# Designing a minibinder for a dehydrogenase domain

The binder covers a patch where a charged helix meets a largely nonpolar loop. This surface belongs to the target, a UDP-glucose/GDP-mannose dehydrogenase C-terminal domain-containing protein from Pseudomonadota.

Target sequence: MGQYVADRVARAMMKRGFPVVGSRILVLGLTFKENCPDIRNSKVVDVINALRDYNAIVDVHDPLADPDETKSEYGFSPAQSLPDTSNYEAIVVAVAHREYLDLGAQRLRALGKDGAVLFDVKAVFPKSDSDGRL

Starting binder, 81 residues: GREEWLDRLIEEWRREAADRYQDDPEERRRFYEKMEEHRDDMYAVFRRTLEMGRPKLIPQNFRVFSAVLAREFAEEERRRR

Structure prediction before any mutation:
Amino acid sequence: MGQYVADRVARAMMKRGFPVVGSRILVLGLTFKENCPDIRNSKVVDVINALRDYNAIVDVHDPLADPDETKSEYGFSPAQSLPDTSNYEAIVVAVAHREYLDLGAQRLRALGKDGAVLFDVKAVFPKSDSDGRL
Amino acid sequence: GREEWLDRLIEEWRREAADRYQDDPEERRRFYEKMEEHRDDMYAVFRRTLEMGRPKLIPQNFRVFSAVLAREFAEEERRRR
Repeated sequence: MGQYVADRVARAMMKRGFPVVGSRILVLGLTFKENCPDIRNSKVVDVINALRDYNAIVDVHDPLADPDETKSEYGFSPAQSLPDTSNYEAIVVAVAHREYLDLGAQRLRALGKDGAVLFDVKAVFPKSDSDGRL
Repeated sequence: GREEWLDRLIEEWRREAADRYQDDPEERRRFYEKMEEHRDDMYAVFRRTLEMGRPKLIPQNFRVFSAVLAREFAEEERRRR
């Protein structure tokens, strides 16, 4: 449920005093399923759209999602490499690709600002390591 | 001051809630309690928006904040019943 996840992310950001409008949110994973390149019927797109409807700046990373196919299907292209910057107010782990599990919660938090939200949609990290999960 | 402006937005929100929950005074009271519980979070978002140099976004950030809380409240009320 895209709106529900987006609201949970927004709520977590607000508890930290981060505005949603104009903030940067990094969504990790776009494919239908972890460790798979299939982007058809992705529920993550609903989360992305809901966050963008709140006028957040949403960047998407998924090394398994083909950028051209994604552009054709959904109108945007995911980044193939994780960002070098630490300027996100929220990091959303939407698909549990091995790359993200191997990095671990601490390394993923480092993609964001001090105090940034780490939201674990698939509940694959220990509960204490994230700021929200389904 | 900036807090006075936010207080006016909160007052507008309280009036909207009075209309929305007009048939259930206890539900309306519980919603007001939720608003007060998160008032400091609202001020923090306001302050951060100013620190980012984007004061024009404050009303929109307030609308998102209030919408998210109202949906959370509605879900909580369903579970209470």

All structures and binding effects here are computed predictions, not experimental findings. Each trial mutates the baseline, the best binder so far. Target residues are always marked as such; all others are the binder's.

## Trial 1

Problem: Is the variant with V45D, Q60R, L69R and E75P better, worse or the same as the baseline for binding?

Solution: Far worse, in the prediction. In the baseline, V45 on helix 2 rests against target M14, G17 and P19. On helix 3, Q60 meets target V21 and N55, L69 meets target R11, and E75 has no stable contact. The variant cannot be placed reliably on the target. Charges at nonpolar contacts and a proline in a helix are plausible causes, but no mutation is isolated.

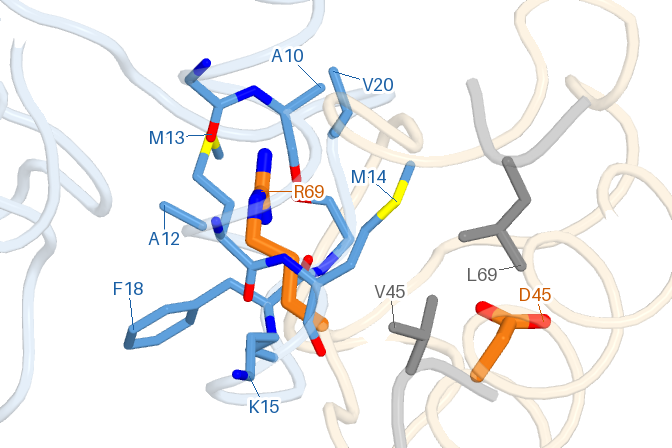
V45D and L69R are overlaid on the baseline pose near target M14 and P19, with old side chains gray, new ones orange and target residues blue. Here and below, any dashes link polar atoms that lie close in one sampled model; a bond that most other predictions lack is treated as absent in the text.

## Trial 2

Problem: Is binding preserved in the F65Y variant?

Solution: Predicted binding is preserved and improved. F65, on helix 3, touches only target M14. Tyrosine keeps that contact, adds target A10, P19 and V20, and hydrogen-bonds to the backbone of target F18 and V20. Its hydroxyl probably anchors the ring against the loop. Binder D41 and M42 also reach target M14. F65Y joins the baseline.

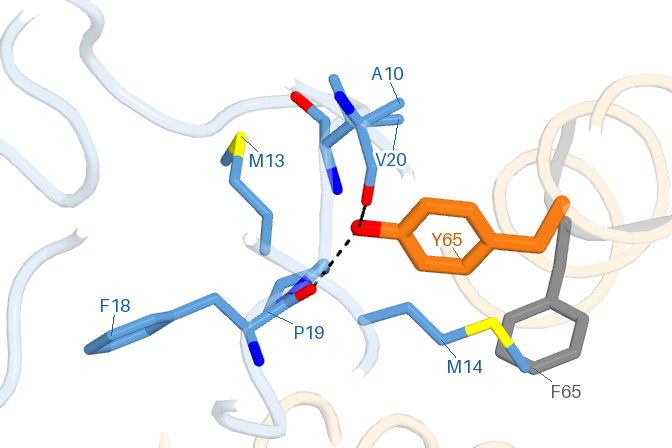
F65Y is shown with target A10, M14, F18, P19 and V20.

## Trial 3

Problem: Is the V68E variant a poorer binder than the baseline?

Solution: Yes, it is predicted to be poorer. V68, on helix 3, sits against target D7, R11 and Y54. Glutamate forms a salt bridge with target R11 and touches target M14, but leaves target D7 and Y54, while binder H38 loses its hydrogen bond. An acid may be unwelcome so near target D7.

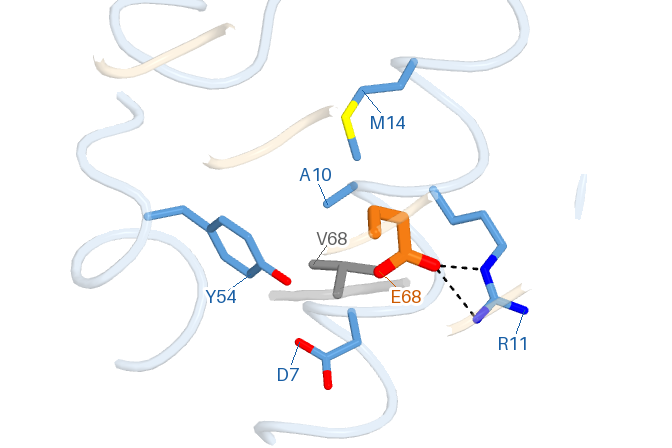
V68E is shown with target D7, R11, M14 and Y54.

## Trial 4

Problem: What do A44R, Q60A, N61T and Y65F together do to affinity?

Solution: They reduce predicted affinity. R44, on helix 2, gains a hydrogen bond to the backbone of target K15, and A60 still touches target V21. However, T61 on helix 3 loses asparagine's hydrogen bonds to the backbone of target V20 and V21, and F65 loses the tyrosine's. A weaker grip on the loop probably outweighs the gain.

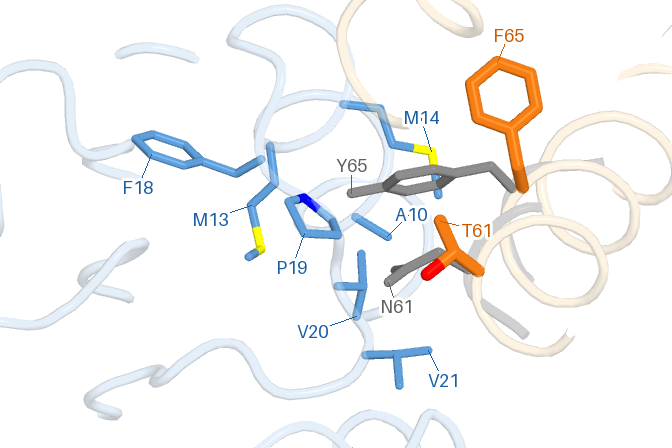
Y65F and N61T are shown with target M14 and F18 through V21.

## Trial 5

Problem: Could M52Q, N61T, Y65F and R71H give the binder a tighter hold?

Solution: No, the modelled hold is looser. On helix 2, Q52 only grazes target P19, where methionine fits closely. T61 and F65 again give up hydrogen bonds to the loop. On helix 3, H71 hydrogen-bonds to target D7 but lacks arginine's salt bridge there and its bond to target Y54. These losses cannot be weighed separately.

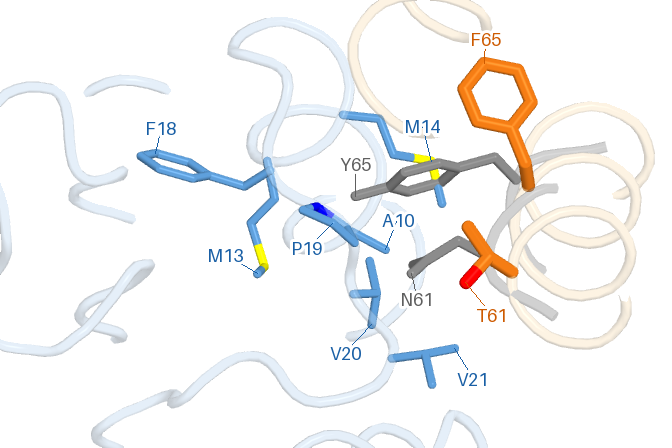
Y65F and N61T appear beside target M14, P19, V20 and V21.

## Trial 6

Problem: After N61W, does the binder bind more or less avidly?

Solution: Apparently neither; predicted binding is about the same. Tryptophan loses the hydrogen bonds to the backbone of target V20 and V21 but still lies against target P19 and V21. Its broad ring may compensate through nonpolar contact. The baseline keeps N61.

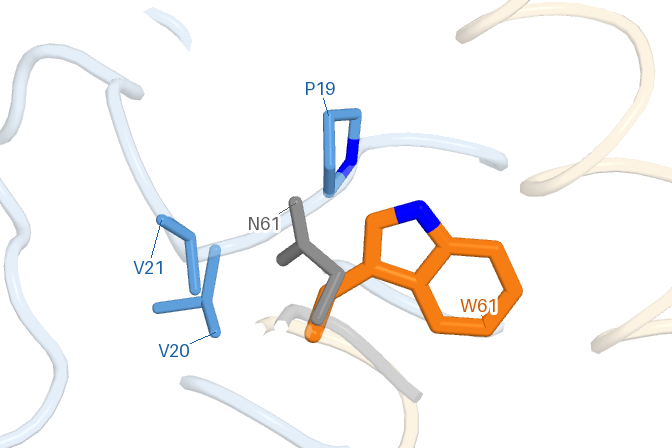
N61W is shown with target P19, V20 and V21.

## Trial 7

Problem: Is V68N better, worse or the same as the baseline for binding?

Solution: Worse, as computed. Asparagine hydrogen-bonds to target R11, Y54 and the D7 backbone, residues that valine simply rests against. Yet the binder shifts, and H38, D41 and M42 lose contacts with target R11 or M14. Together with V68E, this suggests that a nonpolar fit is worth more here than extra polar bonds.

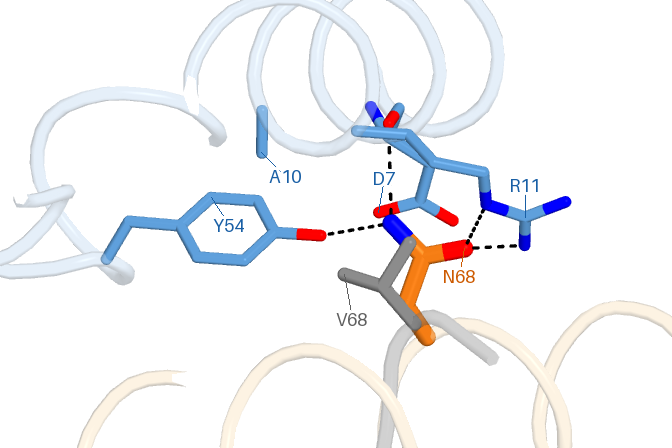
V68N is shown with target D7, R11 and Y54.

## Trial 8

Problem: Is binding preserved in the H38N variant?

Solution: Preserved and improved, according to the prediction. On helix 2, asparagine keeps histidine's hydrogen bond to target R11 and also touches target M14. Binder E72 now rests against target R11, although the positive K34 comes near it too. The smaller amide may let this cluster fit more closely. H38N joins the baseline.

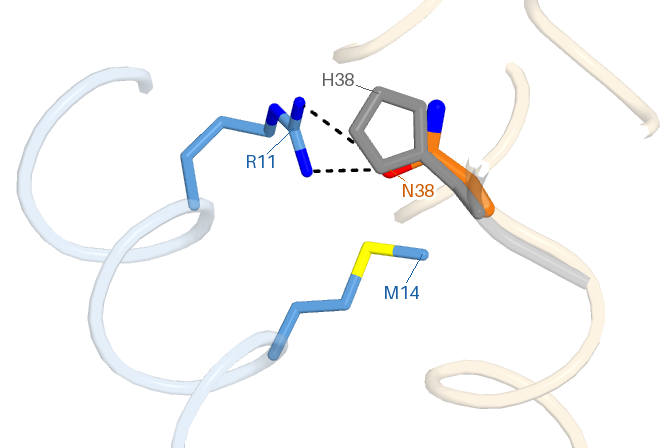
H38N is shown with target R11 and M14.

## Trial 9

Problem: Is the E72Q variant a poorer binder than the baseline?

Solution: Yes, it is predicted to be far poorer. E72, on helix 3, lies against target R11 and forms a salt bridge with it. Glutamine is similar in size but neutral, and offers only a hydrogen bond. The negative charge therefore seems to be what matters.

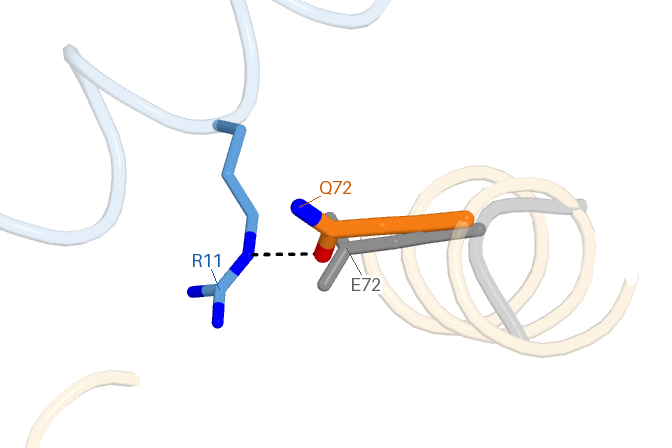
E72Q is shown with target R11.

## Trial 10

Problem: What does N61S do to affinity?

Solution: It reduces computed affinity. Serine loses asparagine's hydrogen bonds to the loop and scarcely reaches target P19 and V21. Binder V64 and Y65 also lose loop contacts. Since tryptophan is tolerated without those hydrogen bonds, serine's likely fault is that it supplies neither bonds nor bulk.

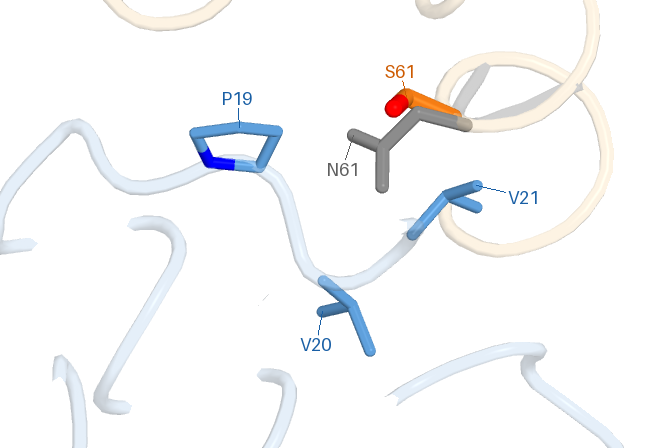
N61S is shown with target P19, V20 and V21.

## Trial 11

Problem: Could A17G, D19V, P55A and E75D give the binder a tighter hold?

Solution: Yes, the predicted hold is tighter. Positions 17 and 19 lie on helix 1, and 55 and 75 on helix 3; none contacts the target consistently, before or after. Elsewhere, R54 gains a hydrogen bond to the backbone of target G22, while R48 loses one to that of target G17. The effect seems indirect, and the contacts do not reveal which mutation matters. All four join the baseline.

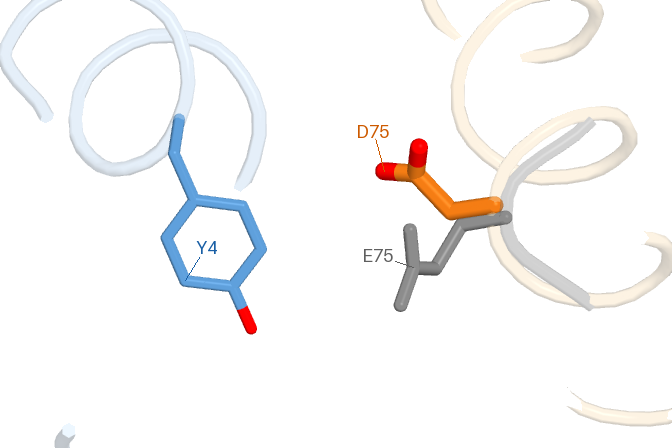
E75D is shown with target Y4.

## Trial 12

Problem: After R54V, does the binder bind more or less avidly?

Solution: Less avidly, the prediction suggests. From the loop between helices 2 and 3, R54 reaches the backbone of target G22. Valine's short side chain cannot hydrogen-bond and makes no lasting contact, which probably explains the drop.

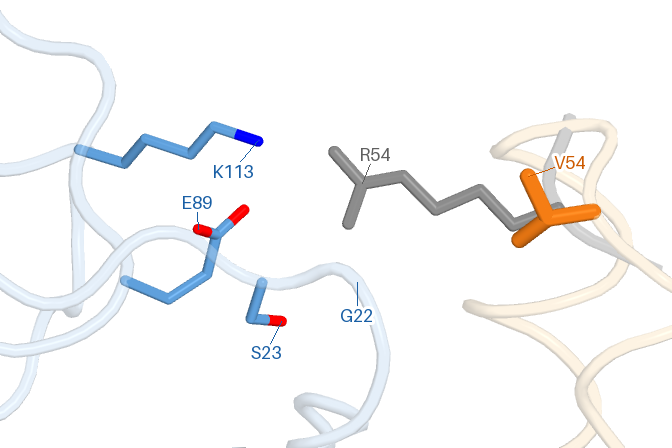
R54V is shown with target G22, S23, E89 and K113.

## Trial 13

Problem: Is L69A better, worse or the same as the baseline for binding?

Solution: Far worse, as modelled. L69, on helix 3, nestles against target R11 and M14, and alanine holds on to neither. Shortening the side chain probably leaves a gap in the heart of the interface.

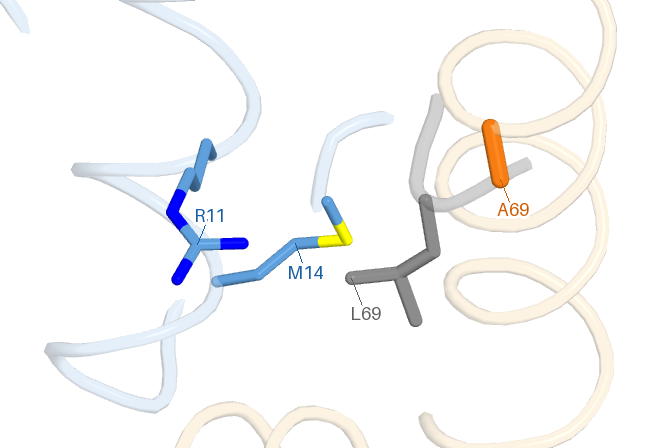
L69A is shown with target R11 and M14.

## Trial 14

Problem: Is binding preserved with N38E, V45N, R48M and N61L?

Solution: No, predicted binding is greatly reduced, even though E38 gains salt bridges with target R11 and K15. N45 hydrogen-bonds to the backbone of target M14 but loses valine's contact with target F18 and P19. On helix 2, M48 trades target G17 and F18 for P19. L61 still touches the loop but cannot bond to its backbone. Lost nonpolar contact may contribute, though no single mutation can be blamed.

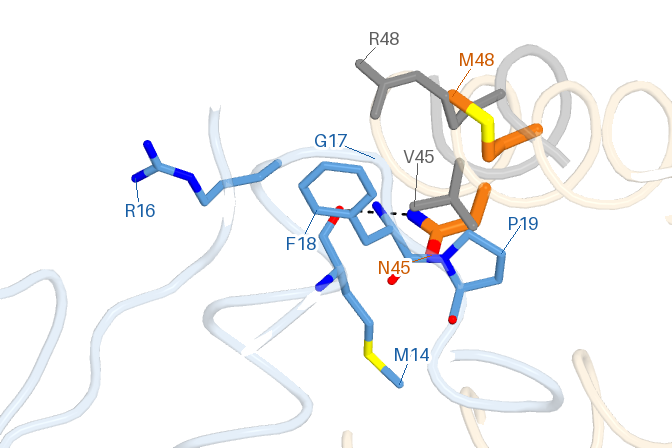
V45N and R48M are shown with target M14, G17, F18 and P19.

## Trial 15

Problem: Is the Q60T variant a poorer binder than the baseline?

Solution: Yes, far poorer in the prediction. Q60, on helix 3, leans on target V21; threonine loses that contact, and the binder sits differently. Alanine keeps the contact in trial 4, so length alone is an unlikely explanation. Threonine's branching may disturb the helix, but the contacts do not fully explain so large a drop.

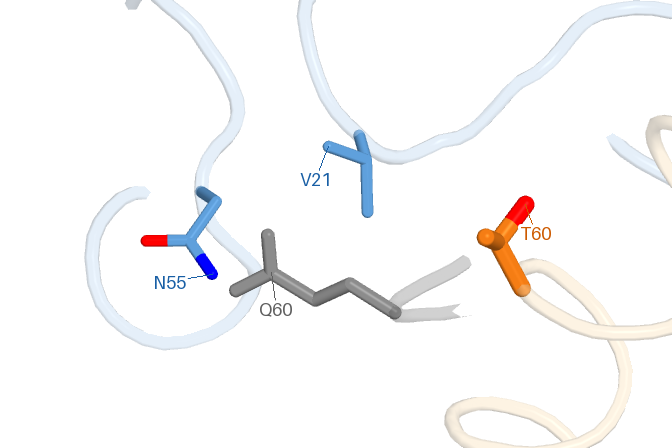
Q60T is shown with target V21 and N55.

## Trial 16

Problem: What does N38R do to affinity?

Solution: It lowers expected affinity. Arginine touches target R11 but replaces asparagine's hydrogen bond with a nearby like charge, and binder V68 loses its contact with that residue. Repulsion is the likely cause. The baseline keeps N38.

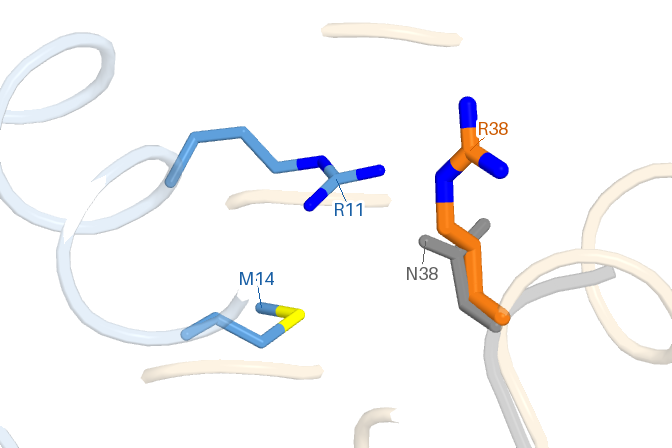
N38R is shown with target R11 and M14.

## What this target wants

The best design carries A17G, D19V, H38N, P55A, F65Y and E75D. It is predicted to bind far better than the start, with a confidently modelled interface.

Final sequence: GREEWLDRLIEEWRREGAVRYQDDPEERRRFYEKMEENRDDMYAVFRRTLEMGRAKLIPQNFRVYSAVLAREFADEERRRR

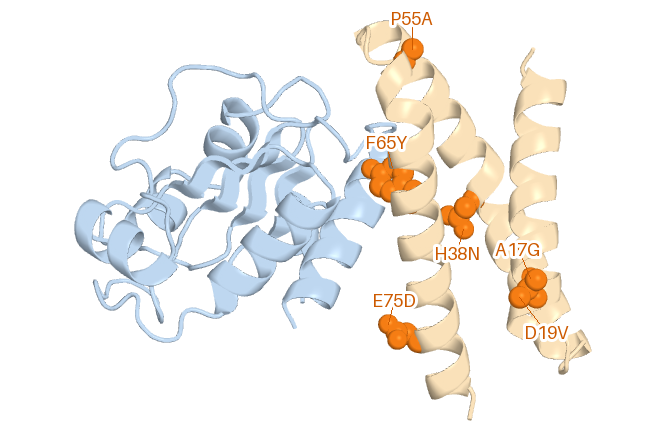
The final complex shows the target in pale blue and the binder in pale orange, with side chains changed from the start as orange spheres.

Along the target helix, the predictions favor surrounding target R11 with an acid at binder position 72, a neutral amide at 38, a substantial nonpolar side chain at 69 and a compact one at 68. Binder R71 pairs with target D7, though it is never tested alone.

At the target loop, they favor tyrosine at 65 and arginine at 54 for bonds to the backbone, glutamine at 60, and enough reach at 61, as with asparagine or tryptophan. V45 and M52 add nonpolar cover, supported only by combined mutations.

They disfavor polar replacements at 68, positive charge at 38, loss of charge at 72, threonine at 60, and short side chains at 54, 61 or 69. A new salt bridge or hydrogen bond is no assurance of better predicted binding when existing contacts are lost.